Engineer: The target is 7,8-dihydroneopterin aldolase from Hyphomicrobiales.

Target sequence: MSLPSKVIIEQLELHAYHGWHKHEKEFGQPFTVDIEFDVDIAIEAASDLLQDALDYDAIVTTVRRLFVESRYKLVEAAAATLARGLLEQFPRVDAVHLRIRKLKPPIPERIGAVGVDLRLTRDQL

Starting minibinder: DDYTEEDIDAFLISAFFYAADGSLSDELFARQLRTLKKHASAERIFAYAEKYGAEHLFDEIRRILRE

The two are predicted to dock like this:
Amino acid sequence: MSLPSKVIIEQLELHAYHGWHKHEKEFGQPFTVDIEFDVDIAIEAASDLLQDALDYDAIVTTVRRLFVESRYKLVEAAAATLARGLLEQFPRVDAVHLRIRKLKPPIPERIGAVGVDLRLTRDQL
Amino acid sequence: DDYTEEDIDAFLISAFFYAADGSLSDELFARQLRTLKKHASAERIFAYAEKYGAEHLFDEIRRILRE
């Protein structure tokens, strides 16, 4: 039986180093990452076994490696790299939807956040 | 030192405008200010602090600038 679903991580707060200006790359700033994975969960829903489920610890570890341990000038580049890396690391996942926000951009106006919202399917790799 | 004038301007905005919100830890703010004093005059630093709502941090700014 099929159970197509979205596995989600909301408001993952990370201190990361993406940005155009030198201070952004040197000192970093807070970002949030929202993730939705398109995935069938019929097996883990039936088995109730952690080993059958997408491991959210593994997802966060992958995000940390790909997003925090890298430095891109543009959030667009960081987001695209993260989306591709998540699909590669989790072959069960059919598509990923990312929302990445730079919470405190170095812009004179007050802005709640700037960022990128992207969706990448496996066939777009 | 490879900070451009545009980098220094953006850095000053970030350090004070968003530090005033409490969005940066005290430790990170102090590290940023120690770097900024190498690239901007005290007059400029205080002018940006005032402009971006960080007057409540003036005593801490003075302390760090005198280190």

Analyst: Every structure and outcome here is a computed prediction, with no experiment to confirm it.

Engineer: What do the binder mutations Y18F and R31H do?

Analyst: Predicted binding stays about the same, so the starting design remains our template. In the binder's first helix, Y18 lies against the target's K104 and P105 and hydrogen-bonds to the P105 backbone. Lacking the hydroxyl, F18 loses that bond and touches the target's Q29, P30 and K104, apparently an even trade. H31 meets the target's F27, as R31 did.

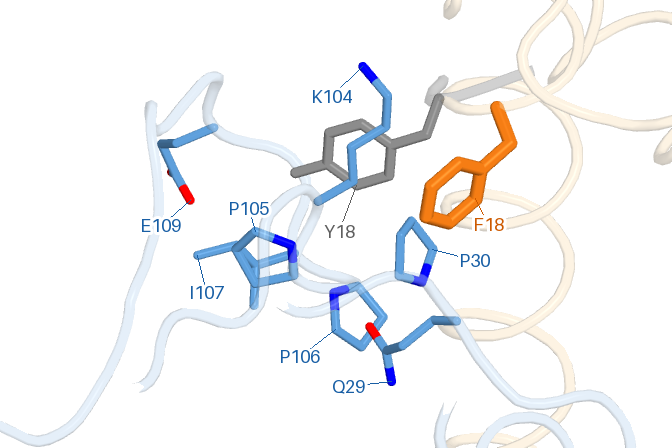
Y18F, with the old side chain gray, the new one orange and target residues blue, including Q29, P30, K104 and P105. Each close-up shows one of several predicted models, with close polar atoms joined by dashes; the text goes by what most predictions agree on, which may be fewer bonds.

Engineer: And S14T with D21W?

Analyst: That pair is predicted to bind more weakly, with no reliable placement on the target. In the template, S14 touches the target's H23, and the loop residue D21 forms salt bridges with its K104 and R110. Tryptophan cannot supply that charge, a possible cause, though threonine may also contribute.

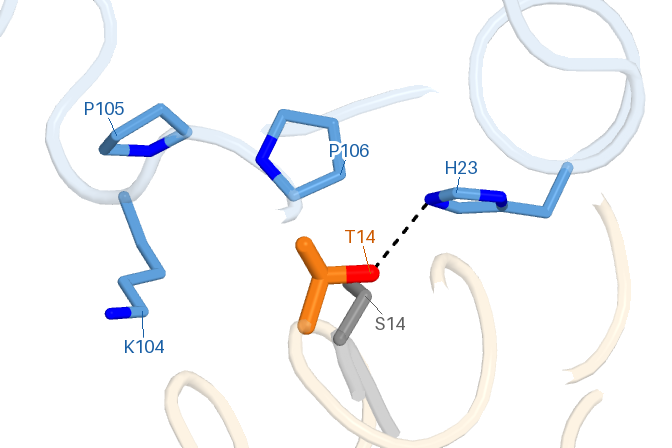
S14T beside the target's H23, K104, P105 and P106.

Engineer: What about D2Q and Y18W?

Analyst: Expected binding hardly moves, and the template stands. Either residue at position 2 only grazes the target's K22. W18 rests on the target's P30 and K104, giving up the P105 hydrogen bond. Position 18 seems to accept different aromatic rings.

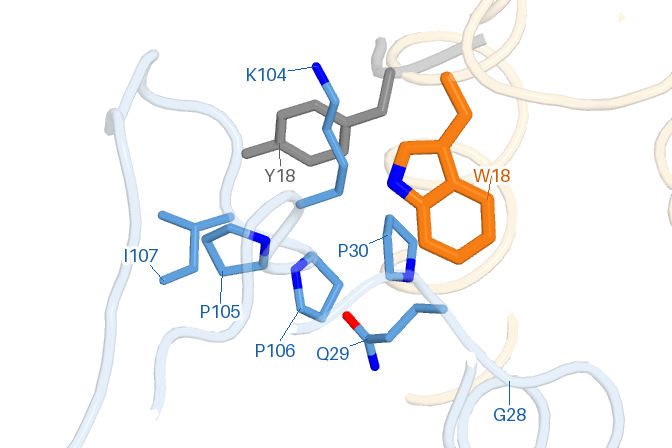
Y18W near the target's P30, K104 and P105.

Engineer: How do A10S and F11P fare, both in the first helix?

Analyst: The design is predicted to bind much more weakly, and its position becomes uncertain. A10 sat against the target's H21 and P106, and F11 against its H23 and F27. Proline removes an aromatic ring and tends to break helices, while serine adds polarity. Either could hurt.

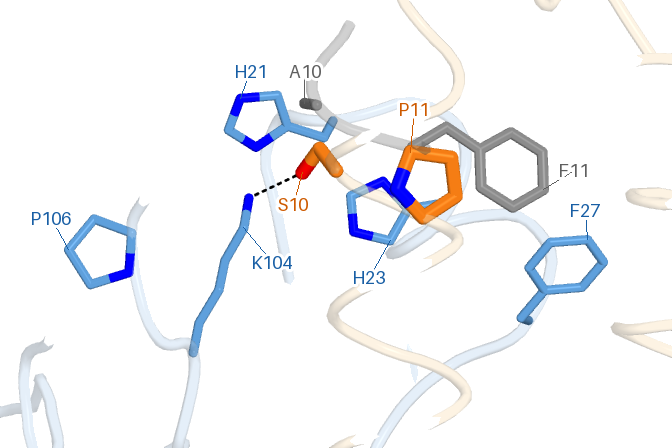
A10S and F11P with the target's H21, H23, F27 and P106.

Engineer: What does S14F do alone?

Analyst: It is predicted to bind more tightly and becomes the template. Serine touched only the target's H23, whereas phenylalanine also reaches its K104. The ring probably fills space between the histidine and the lysine's hydrocarbon stem. The gain comes even though the binder's D21 loses its salt bridge to K104.

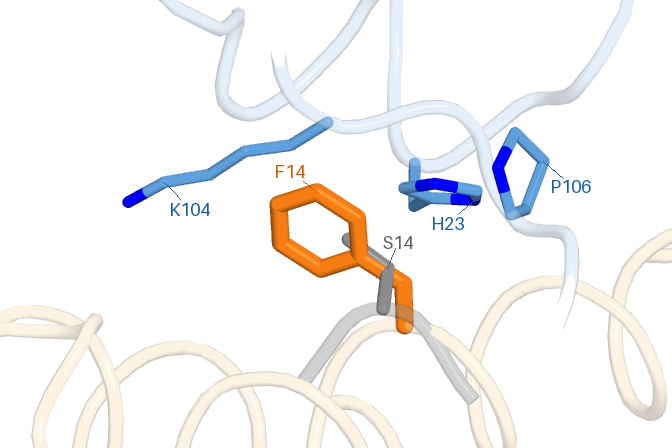
S14F among the target's H23, K104 and P106.

Engineer: What follows from L28F and Q32M in the second helix?

Analyst: This design is also predicted to bind more tightly, so both mutations join the template. L28 and Q32 touched the target's F27. Their replacements still do, and F28 extends to the target's H15. More nonpolar surface around that aromatic patch plausibly helps, but the two contributions cannot be separated.

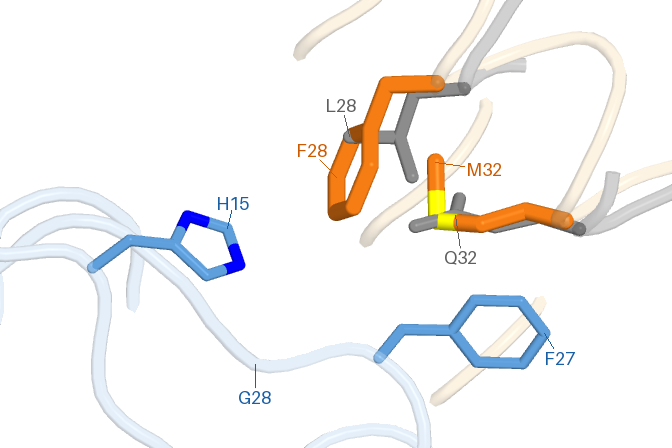
L28F and Q32M near the target's H15, F27 and G28.

Engineer: Suppose we make F11Y and F28Y.

Analyst: The result is predicted to bind far more weakly, without a dependable binding position. Both phenylalanines touched the target's F27, with F11 also on its H23 and F28 on its H15. An added hydroxyl may crowd either site or be buried without a partner.

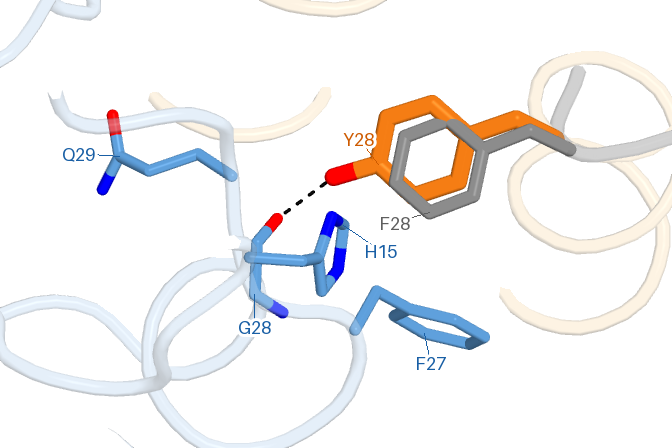
F28Y beside the target's H15, F27, G28 and Q29.

Engineer: And Y52I, in the third helix?

Analyst: With that mutation alone, the design is predicted to bind much more weakly. Y52 rests on the target's P108, but the shorter isoleucine makes no lasting contact. The binder's F17 also loses the target's P108 and E109. Aromatic rings sit well against proline, and this one may steady neighboring contacts too.

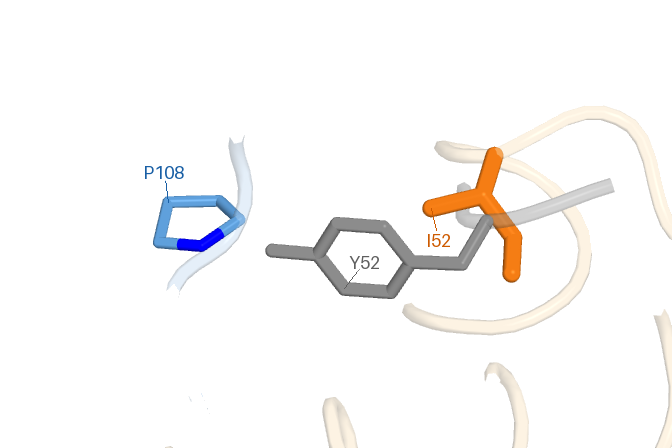
Y52I and the target's P108.

Engineer: Where do F17Y and T35V lead?

Analyst: To a design predicted to bind more weakly. F17 lay against the target's P108 and E109, while Y17 merely brushes the loop from I107 to R110. V35 keeps threonine's contact with the target's F27. That makes position 17 the likelier cause, though it is not isolated.

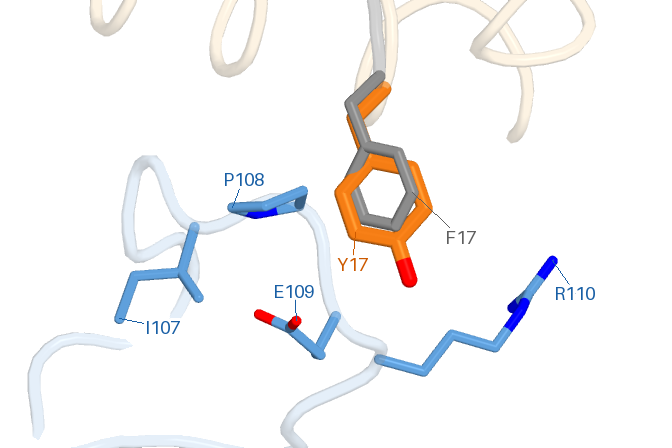
F17Y alongside the target's I107, P108, E109 and R110.

Engineer: How about S23A with F28R?

Analyst: They give a design predicted to bind far more weakly. The binder's S23 only grazed the target's K104, and alanine has no stable contact. R28 hydrogen-bonds to the target's H15 and F27 backbone, but loses phenylalanine's nonpolar contact with F27. Those polar bonds may be poor compensation for the ring.

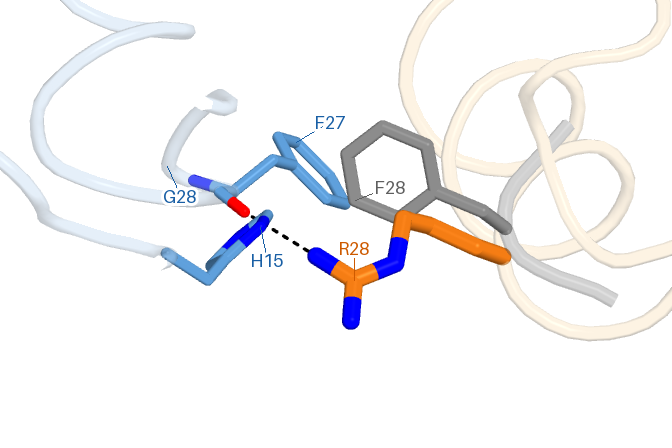
F28R near the target's H15, F27 and G28.

Engineer: What happens with F17H and A40V?

Analyst: This version is predicted to bind more tightly, and both mutations enter the template. The smaller, more polar H17 lies against the target's R110 instead of P108 and E109. The binder's I13 and F14 gain contacts with the target's I107 and P106, respectively, suggesting a closer fit along this loop. Loop position 40 has no steady target contact before or after, but could act indirectly.

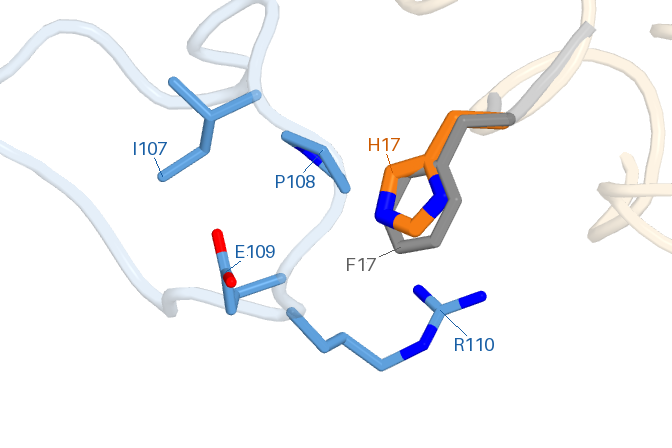
F17H with the target's I107, P108, E109 and R110.

Engineer: And I8A with E60R, in the first and fourth helices?

Analyst: That combination is predicted to bind more weakly. Neither position consistently touches the target before or after, so direct contacts don't explain it. The binder's Y18 loses the target's P105, and its F14 loses P106, perhaps because the helices settle differently.

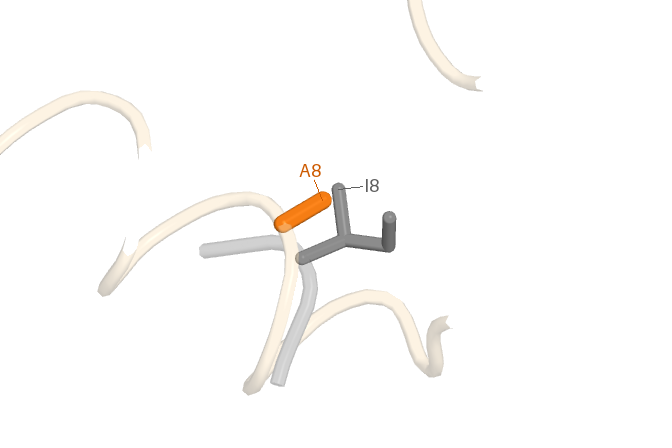
I8A, with no target residue close enough to draw.

Engineer: What do D7Q and H17N bring?

Analyst: The design is predicted to bind much more weakly. Q7 keeps aspartate's hydrogen bond to the target's K22 backbone, but leans on H21 instead of K22 and carries no negative charge beside that lysine. N17 loses the target's R110 and only skims nearby residues. Losing the charge, the ring or both could be responsible.

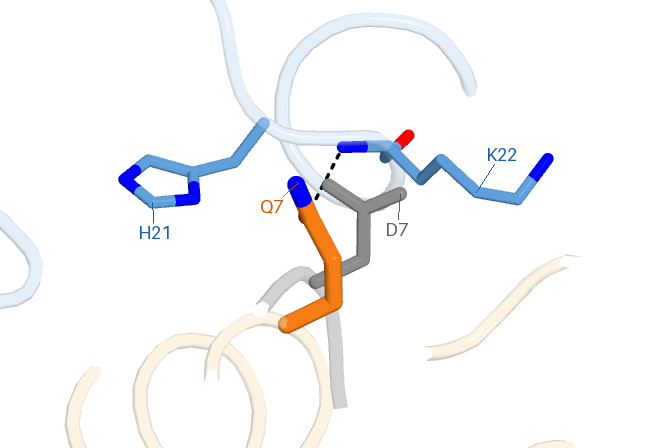
D7Q beside the target's H21 and K22.

Engineer: What does D26R do in the second helix?

Analyst: Predicted binding is essentially unchanged, so we keep the template. Neither side chain has a lasting target contact, which probably explains why reversing the charge matters so little. The binder's F14 loses the target's P106 at no evident cost.

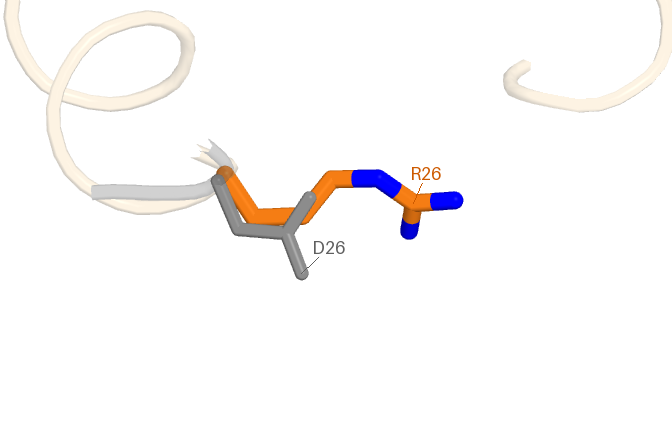
D26R, with no target residue near enough to show.

Engineer: How does a trial with F11E and Y18R turn out?

Analyst: It is predicted to bind far more weakly, and no trustworthy arrangement emerges. Charges replace the rings that touched the target's H23 and F27, and its K104 and P105. Glutamate probably suits the aromatic patch poorly, and arginine may be repelled by the lysine.

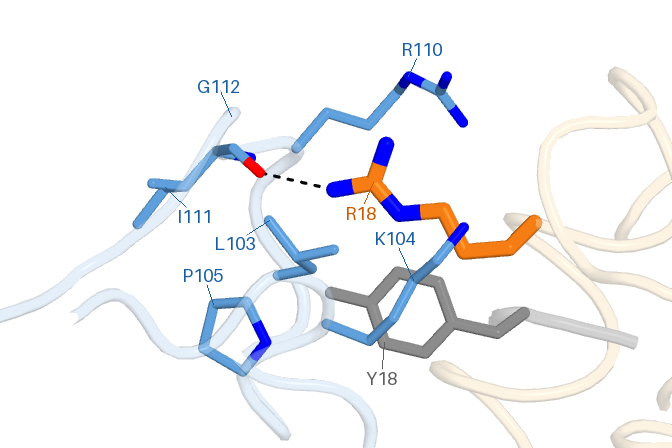
Y18R near the target's L103, K104, P105 and R110.

Engineer: And Y3R with E6D, near the binder's N-terminus?

Analyst: Together they are predicted to bind more weakly. R3 still touches the target's K22 and replaces tyrosine's hydrogen bond to its E26 with a salt bridge. The shorter D6 scarcely reaches the target's H21, which E6 lay against. An exposed salt bridge may be worth less than the lost ring and reach.

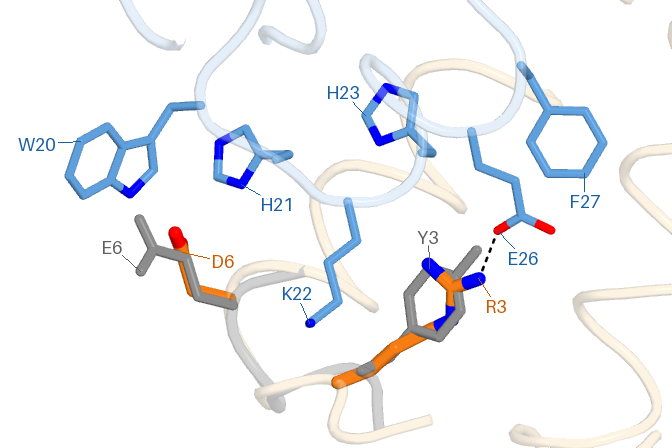
Y3R and E6D with the target's H21, K22 and E26.

Engineer: Which design comes out best overall?

Analyst: The template carrying S14F, F17H, L28F, Q32M and A40V. It is predicted to bind much more tightly than the start, with a confidently modelled interface.

Final sequence: DDYTEEDIDAFLIFAFHYAADGSLSDEFFARMLRTLKKHVSAERIFAYAEKYGAEHLFDEIRRILRE

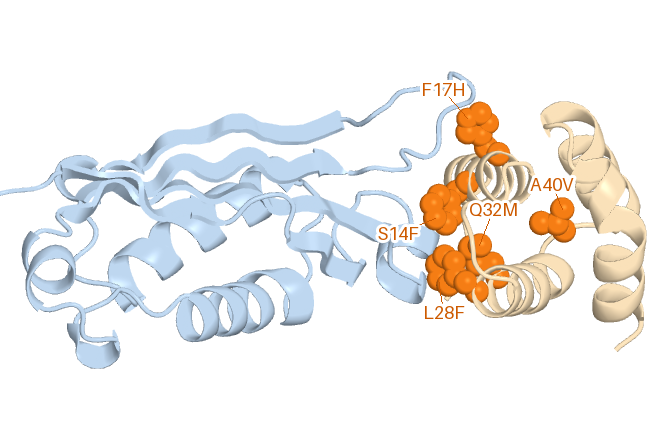
The final complex, with the target pale blue, the binder pale orange and side chains that differ from the start as orange spheres.

Engineer: So what does this target want from a binder?

Analyst: The predictions favor aromatic and nonpolar cover over two patches. Around the target's H23 and F27, that means phenylalanines at binder positions 11, 14 and 28, with M32 alongside. Along the target's loop from K104 to R110, they favor Y52 on P108, an aromatic ring at 18 and histidine at 17, with A10 and I13 fitting against the prolines. At the edges, they favor retaining the binder's Y3, E6 and D7 near the target's H21, K22 and E26, and its D21 opposite R110.

The predictions argue against shortening Y52, putting proline in the first helix, and replacing the interface phenylalanines with tyrosines or charged residues. Support is clearest for F14 and Y52, each changed alone, while the other preferences are inferred from paired mutations and contacts.